# Refining a nanobody against the chaperone FliS

The target is the flagellar secretion chaperone FliS from a candidate division Zixibacteria bacterium, and the starting design is a 112-residue nanobody lying across its helices. The structures here are modeled, so every binding effect is a prediction rather than a measurement.

Target sequence: MNNHLRTYQQMHISGLNQKELIVILYSGALRFIEEGRVLILKKDVPGTHEKLSKARNIFIHLLSTLDMETGGEFAIKLSSLYAYFIEKITMANATKNVEELDEIVPFIKDIKEAWEKIDINGEDIPDSKKMSRMEPVQVFSAEA

Starting nanobody: EVQLVESGGGLVQAGGSLRLSCVASGIISSDSILAWYRQPPGNERDWVATIEGNLAVYADSVKGRFTVSRDNAKNTLYLQMNSLEPEDTATYYCWDLGDDIWGQGTLVTVSS

This is the structural model for those sequences.
């Protein structure tokens, strides 16, 4: 598992900052989702739309920047996960249902932690247990 | 609602410096994710740097030479470019990722 992330990163290197960029984007998405969640509970429809649209735009960007040609099976798995997140955020905004957001947050956090632990220079590799939880078997959105 | 306008581009000799500015018409908050991208002539748009709050990250090709910063009071994102090389020649765009809004770009030409 962790070898797939490291191989993907190395194959797509224009450098060390790709992982750091991804981590910033995941952190921003999680923050916008939590803000949107709070605004749903306050019944602030315009605020909910603003924050959830920002979160959705981050995953649209992440999806659009995947290198499917050289990323192989891992890029396919990530693309399915991003599409799933986009769908759930969209549904949460349309239905004002916080459960749609609560369903995806743990997966987003797990992927972020896996990215944080990648050592581009080969010194540290993310905990394989966390990568196993990101396997498609836990993400049925790739089939739905 | 938010518009981004880049400025500060121009012709500079290799080894020189330029400072790009990106002024936003709306409010840039501390939780905004702002970035610089560049498009070399005839090529795709490449990531340069991203800033969120006080955390900045850079593409390897510019690390140590470029510095991104922001002034929230002026709603302005900056890119300080030092030790410029001919390979840095590109149109530079700023981007508000959360709102998915791009500027129009400013051309930087680095001559040898």
């Amino acid at each position: 598992m962790n070898n797939h992330l490291r191989t993907y990163q190395q194959m797509h290197i224009s450098g060390l900052n790709q992982k750091e960029l991804i981590v910033i984007l995941y952190s921003g998405a999680l923050r916008f989702i939590e803000e949107g969640r709070v605004l749903i509970l306050k019944k602030d429809v315009p605020g909910t739309h603003e924050k959830l649209s920002k979160a959705r735009n981050i995953f649209i960007h992440l999806l659009s920047t995947l290198d499917m040609e050289t990323g192989g099976e891992f890029a396919i798995k990530l693309s399915s996960l991003y599409a799933y997140f986009i769908e759930k955020i969209t549904m949460a905004n349309a239905t004002k249902n916080v459960e749609e957001l609560d369903e995806i947050v743990p997966f987003i956090k797990d992927i972020k932690e896996a990215w944080e632990k990648i050592d581009i220079n080969g010194e540290d590799i993310p905990d394989s247990k966390k990568m196993s939880r990101m396997e498609p078997v836990q993400v049925f959105s790739a089939e739905a | 609602e938010v518009q981004l306008v880049e400025s500060g581009g121009g012709l500079v000799q290799a080894g020189g410096s330029l400072r790009l500015s990106c002024v936003a018409s709306g409010i840039i908050s501390s939780d905004s994710i702002l970035a610089w991208y560049r498009q070399p002539p005839g090529n795709e748009r490449d990531w340069v740097a991203t800033i969120e709050g006080n955390l900045a990250v850079y593409a390897d090709s510019v690390k140590g030479r470029f510095t991104v910063s922001r002034d929230n009071a002026k709603n302005t994102l900056y890119l300080q470019m030092n030790s410029l090389e001919p390979e840095d020649t590109a149109t530079y765009y700023c981007w508000d990722l959360g709102d998915d809004i791009w500027g129009q770009g400013t051309l930087v030409t680095v001559s040898s």

Numbering runs sequentially along each chain, without an antibody scheme. The binder's CDR2 residues T50, E52, L55 and V57, with framework W47, cover target N17, E20, L21 and I24, while binder E52 forms a salt bridge with target R31. In CDR1, binder D31 sits among target R31, E35 and K51, and binder I33 touches target L25. CDR3 reaches target L25, K54, N57, I58 and H61.

Each round changes the best design so far, the incumbent, and is judged against it.

## Round 1: V57S and Y58L

With V57S and Y58L, predicted binding deteriorates. In the incumbent, binder V57 rests against target E20, L21 and I24, and the backbone of binder Y58 hydrogen-bonds to target N17. The variant has no reliable pose. Serine offers that patch less nonpolar surface, but either change could be responsible.

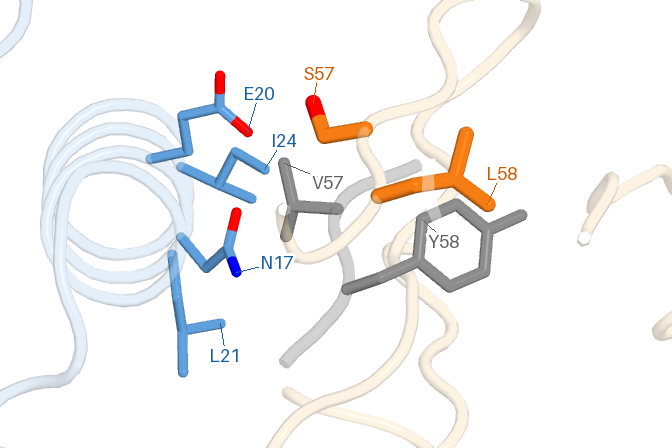
V57S and Y58L beside target N17, E20, L21 and I24, with old side chains gray, new ones orange and target residues blue. In every panel, a dashed line is a polar contact in that particular model; the text follows the consensus of the predictions, so the two can differ.

## Round 2: G98A

G98A appears to improve predicted binding. The CDR3 glycine offers only a backbone hydrogen bond to target N57. Alanine keeps it and sets a methyl group against target F32 and K54, probably filling a small gap. Binder D31 also gains a salt bridge with target R31. G98A is carried forward.

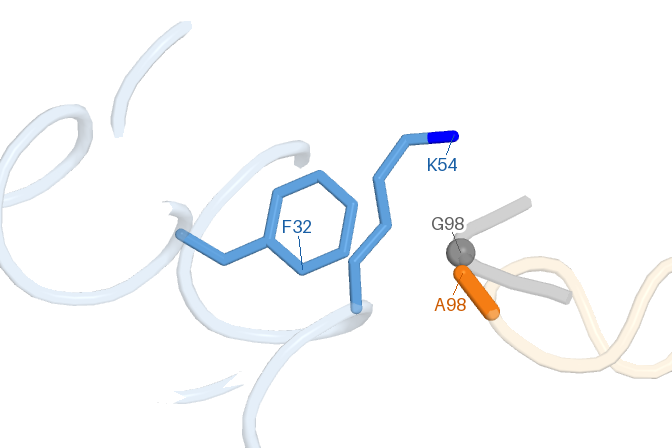
G98A with target F32 and K54.

## Round 3: D31A and V57Q

For D31A with V57Q, computed binding is much lower. Alanine removes the charge that pairs with target R31, while glutamine brings a long polar side chain to target L21 and I24. Both are plausible costs, but the variant cannot be placed with confidence and the two are not separable.

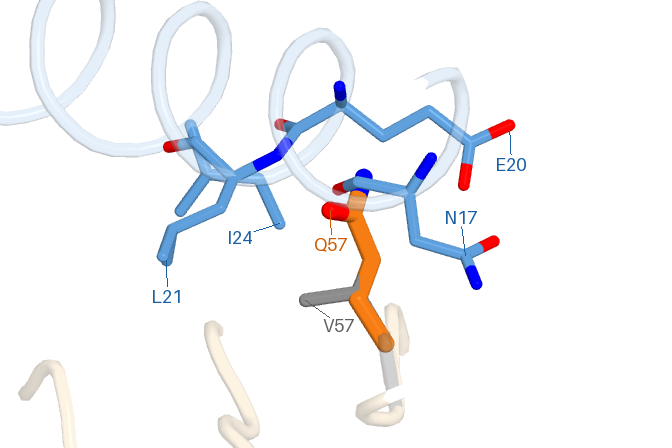
V57Q, overlaid on the earlier design's pose, with target N17, E20, L21 and I24.

## Round 4: E52N

The E52N variant shows essentially unchanged predicted binding. Asparagine trades the salt bridge with target R31 for a hydrogen bond, stays against target I24 and bonds to its backbone. The pose shifts, moving binder I33 from target L25 to I58. A neutral polar group seems able to stand in for the charge, but the incumbent keeps E52.

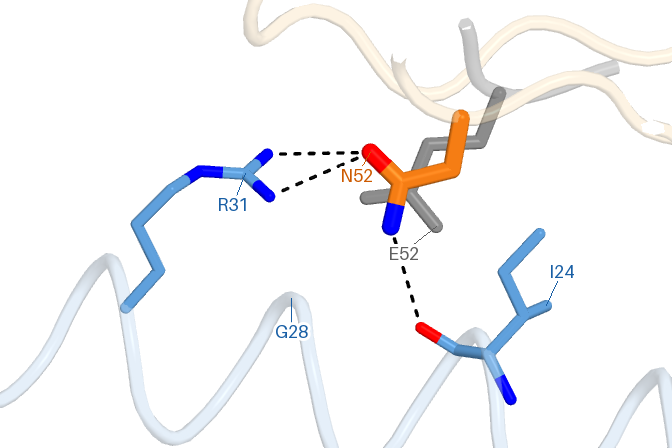
E52N with target I24, G28 and R31.

## Round 5: D99N

For D99N, the model expects binding to fall. Binder D99 in CDR3 forms a salt bridge with target K54, whereas asparagine only grazes target K54 and N57. That is the visible difference, though one substitution cannot establish that the charge is what matters.

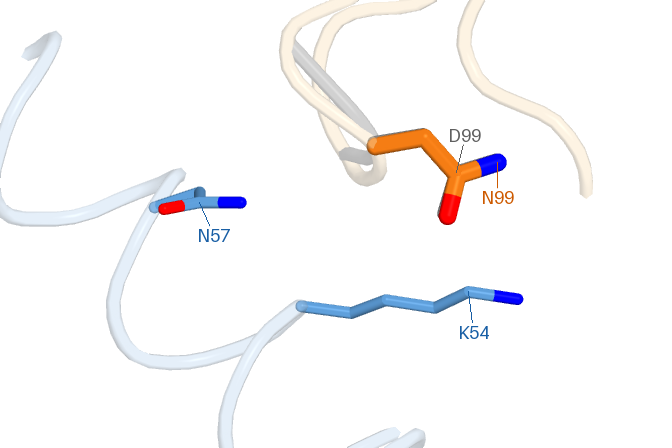
D99N with target K54 and N57.

## Round 6: D31S and D100T

D31S with D100T: modeled binding worsens. Serine keeps the backbone hydrogen bond to target R31 but gives up the salt bridge, along with the unfavorable closeness to target E35. Binder position 100 only brushes target N57 either way. In the shifted pose, binder A98 gains target I58, but binder V57 loses target L21 and binder L97 loses target I58. The cost could lie in charge, packing or both.

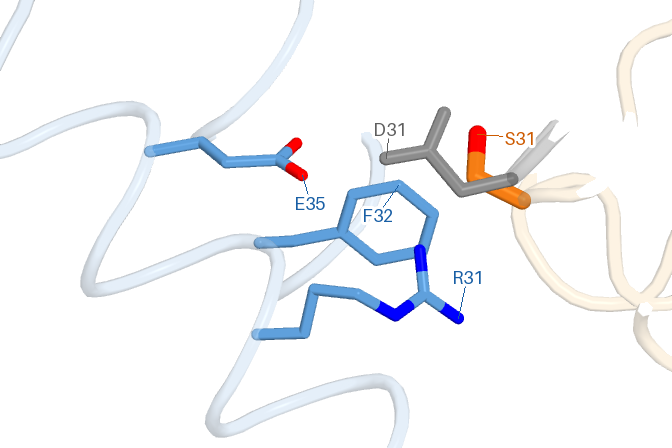
D31S with target R31, F32 and E35.

## Round 7: E52W

E52W is predicted to impair binding severely. The glutamate lies against target I24 and pairs with target R31, while the tryptophan variant finds no convincing pose. Since asparagine is tolerated, lost charge alone is an unlikely explanation. The indole is probably too bulky to fit against this helix.

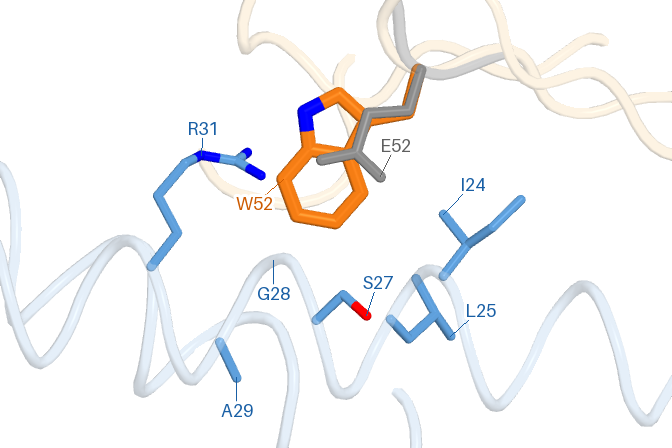
E52W, overlaid on the earlier design's pose, with target I24, L25, S27, G28, A29 and R31.

## Round 8: S32E

For S32E, predicted binding is steady. The CDR1 serine has no consistent target contact, and glutamate adds a salt bridge with target K54. The pairing may only repay the cost of taking both charges away from water. The incumbent keeps S32.

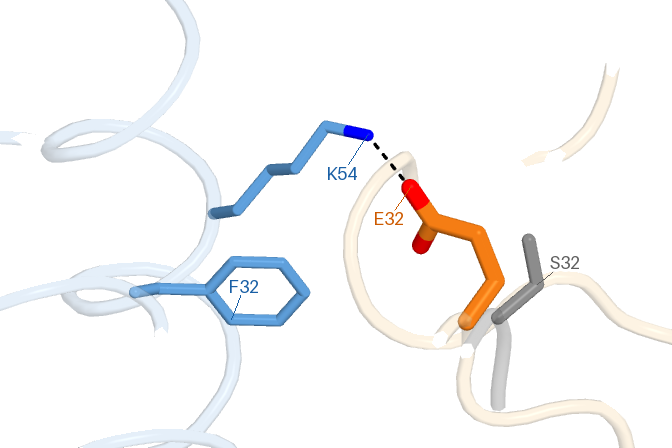
S32E with target F32 and K54.

## Round 9: D99S

The D99S variant shows better computed binding. Like asparagine, serine loses the salt bridge with target K54 and scarcely meets target K54 or N57, so that bridge is evidently dispensable. Binder I33 gains packing against target I58. Perhaps the smaller residue lets the loop settle, but the local contacts do not explain why serine and asparagine differ. D99S joins G98A in the incumbent.

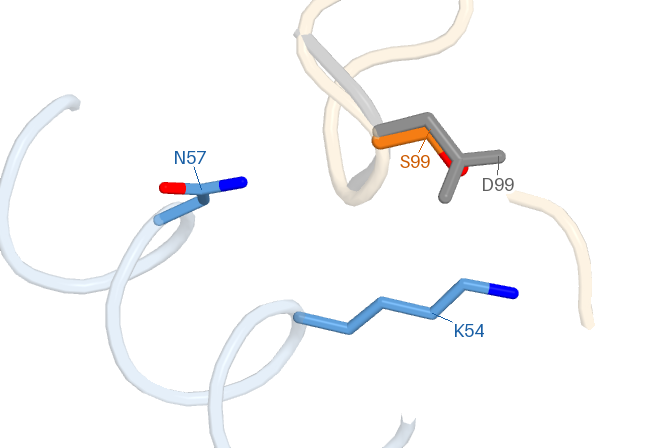
D99S with target K54 and N57.

## Round 10: V57A and A98G

For V57A with A98G, the model expects binding to fall sharply. Binder A57 still touches target E20 and L21 but no longer reaches I24. Binder G98 keeps its backbone bond to target N57 but loses target F32 and K54. Packing thins at two separate sites, and this round cannot apportion the loss.

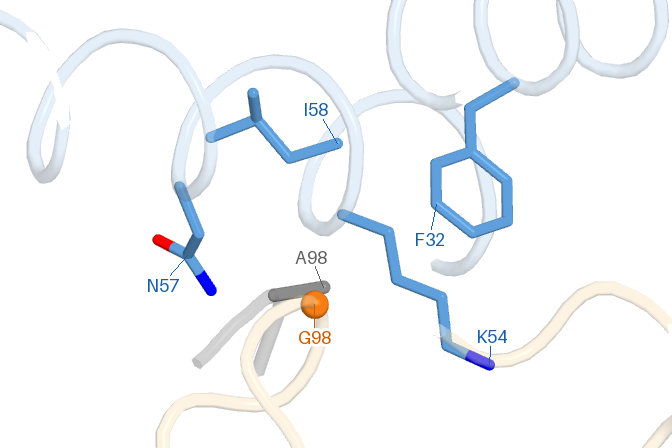
A98G with target F32, K54, N57 and I58.

## Round 11: V57I and D100E

With V57I and D100E, predicted binding deteriorates markedly. Isoleucine touches the same target residues as valine, E20, L21 and I24, and binder E100 now leans on target N57. The pose shifts: binder D31 gains a salt bridge with target K51, while binder Y58 loses its backbone bond to target N17. Either larger side chain might be displacing the binder.

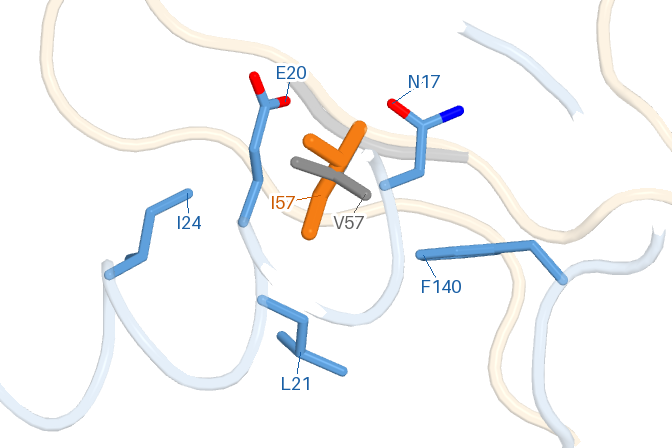
V57I, with the old binder overlaid on the new pose, beside target N17, E20, L21, I24 and F140.

## Round 12: A98G

A98G alone appears to impair modeled binding greatly. The backbone bond to target N57 survives, but packing against target F32 and K54 goes and the pose shifts. The methyl group probably helps seat CDR3, and glycine may also loosen the loop.

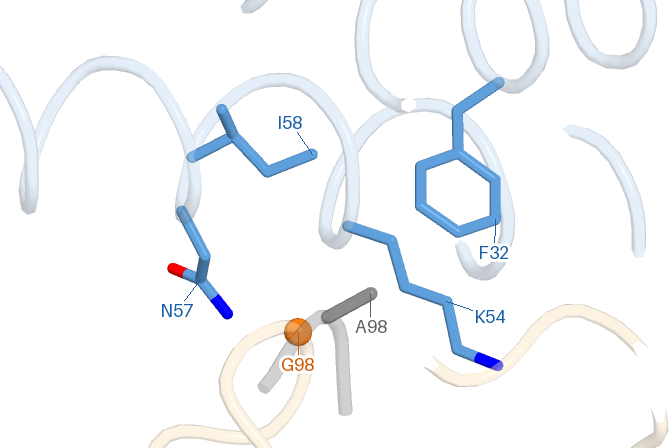
A98G with target F32, K54, N57 and I58.

## Round 13: Y58H

For Y58H, computed binding is about the same. Histidine keeps the hydrogen bond to target N17. That bond comes from the binder's backbone, which likely explains why exchanging one ring for another matters little. The incumbent keeps Y58.

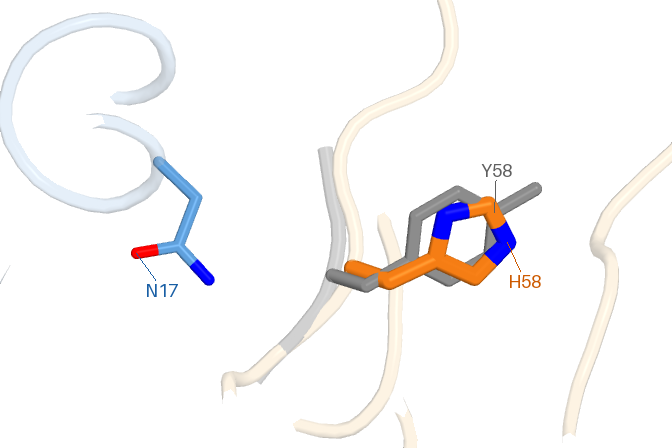
Y58H with target N17.

## Round 14: V57A

The V57A variant shows far poorer predicted binding. Alanine retains target E20 and L21 but falls short of I24, suggesting that valine's branched side chain is needed to span the patch. Each of the two changes in round 10 is therefore very costly by itself.

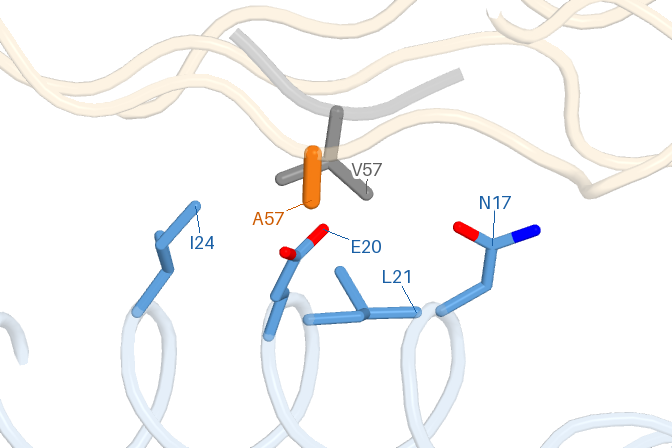
V57A with target N17, E20, L21 and I24.

## Round 15: T50F and S99T

For T50F with S99T, the model expects binding to drop steeply. In the incumbent, binder T50 lies against target L21, and binder S99 only skims target K54 and N57. The variant has no dependable pose. A phenyl ring could crowd target L21, but a contribution from the threonine at 99 cannot be excluded.

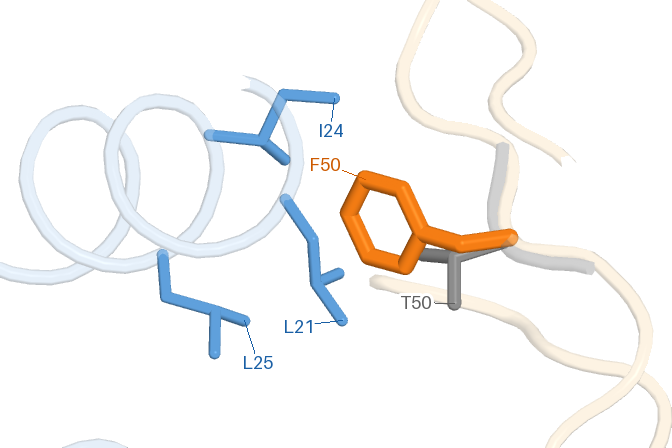
T50F, overlaid on the earlier design's pose, with target L21, I24 and L25.

## Round 16: D31E and L97V

D31E with L97V: predicted binding improves. The longer glutamate keeps the backbone bond and packing with target R31, and remains near target E35, but its salt bridge is with target K51 instead of R31. Valine gives up leucine's packing on target L25, I58 and H61, making only glancing contact with target L25 and N57. Binder W47 gains target Q18, while binder I33 loses target I58.

The contacts do not readily explain the gain, and neither change is tested alone. Both are carried forward.

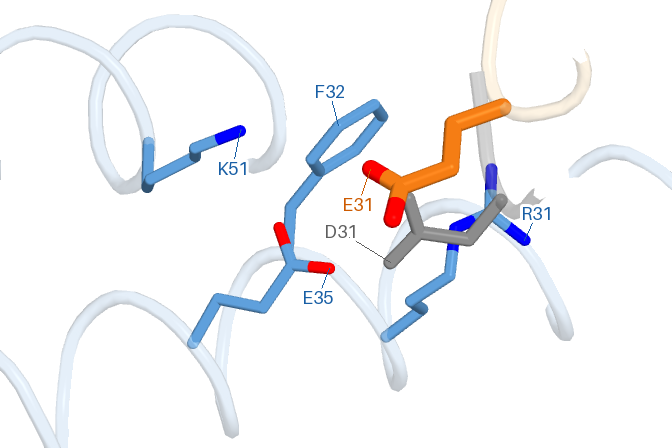
D31E with target R31, F32, E35 and K51.

## Round 17: A98G

In this new background, A98G is predicted to impair binding. Binder A98 now nestles against target I58 as well as F32 and K54, and glycine leaves only the backbone bond to target N57. The penalty is smaller than in round 12 but points to the same methyl group.

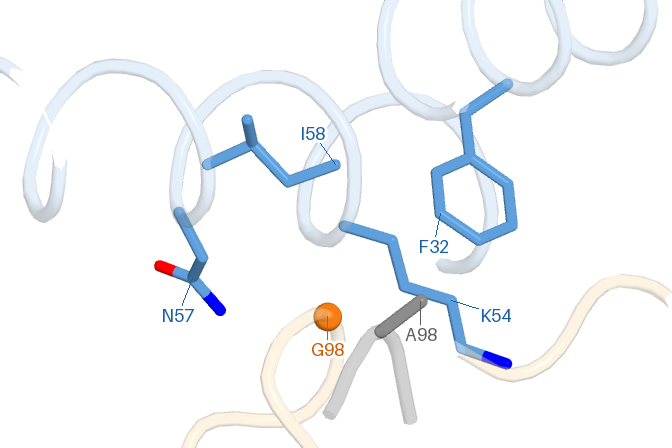
A98G with target F32, K54, N57 and I58.

## Round 18: A98M

For A98M, modeled binding is far lower. Methionine touches target F32 and I58 but loses target K54 and the backbone bond to target N57. As the pose shifts, binder Y37 picks up target H61 and S64, while binder E31 comes away from target R31. The site seems too shallow for a long side chain.

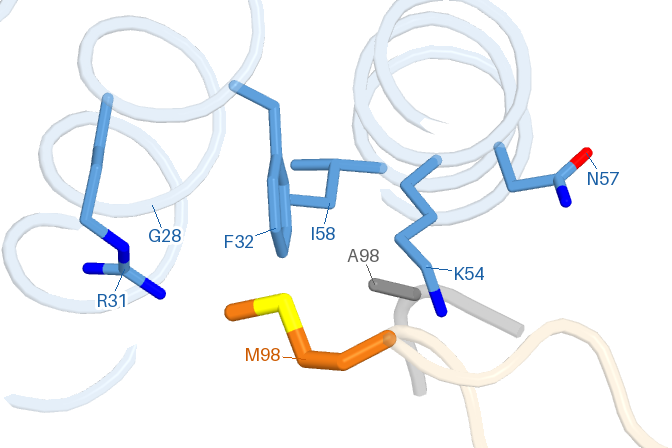
A98M with target G28, R31, F32, K54, N57 and I58.

## The final design

The best design is the one from round 16, carrying D31E, L97V, G98A and D99S. Its predicted binding is far better than that of the starting design, and its interface is modeled with confidence.

Final nanobody: EVQLVESGGGLVQAGGSLRLSCVASGIISSESILAWYRQPPGNERDWVATIEGNLAVYADSVKGRFTVSRDNAKNTLYLQMNSLEPEDTATYYCWDVASDIWGQGTLVTVSS

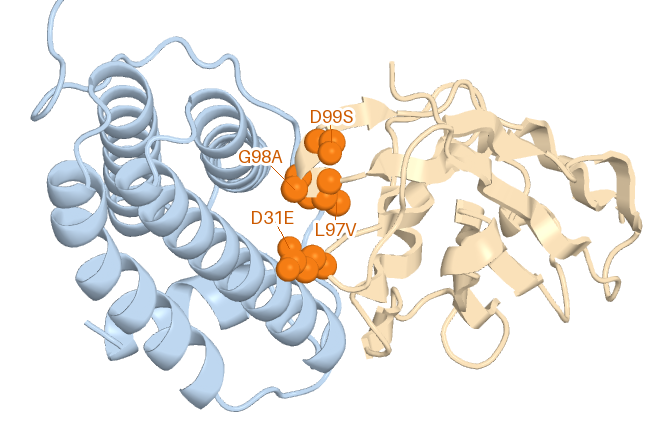
The final complex, with the target pale blue, the binder pale orange and side chains that differ from the start as orange spheres.

## What this target wants

The predictions favor closely fitting nonpolar side chains at two sites. At binder position 98 they favor alanine, against target F32, K54 and I58 with its backbone bonded to target N57. Glycine seems too small and methionine too large. At binder position 57 they favor valine, spanning target E20, L21 and I24. Alanine is insufficient, while serine, glutamine and isoleucine appear only in unsuccessful paired changes.

Binder W47, T50 and L55 complete the cover over target L21 and I24, binder Y58 and D60 hydrogen-bond to target N17, and binder W95 rests on target H61. Histidine is tolerated at binder position 58.

Near target R31 and K51, the favored design has glutamate at binder position 31, though its benefit cannot be separated from that of valine at 97. Binder position 52 accepts glutamate or asparagine, and position 99 favors serine over aspartate or asparagine.

The predictions argue against tryptophan at 52 and, less certainly, against phenylalanine at 50 or removing the acid at 31. They give no reason to pursue salt bridges with target K54: adding one brings no predicted gain, and the best design does without one.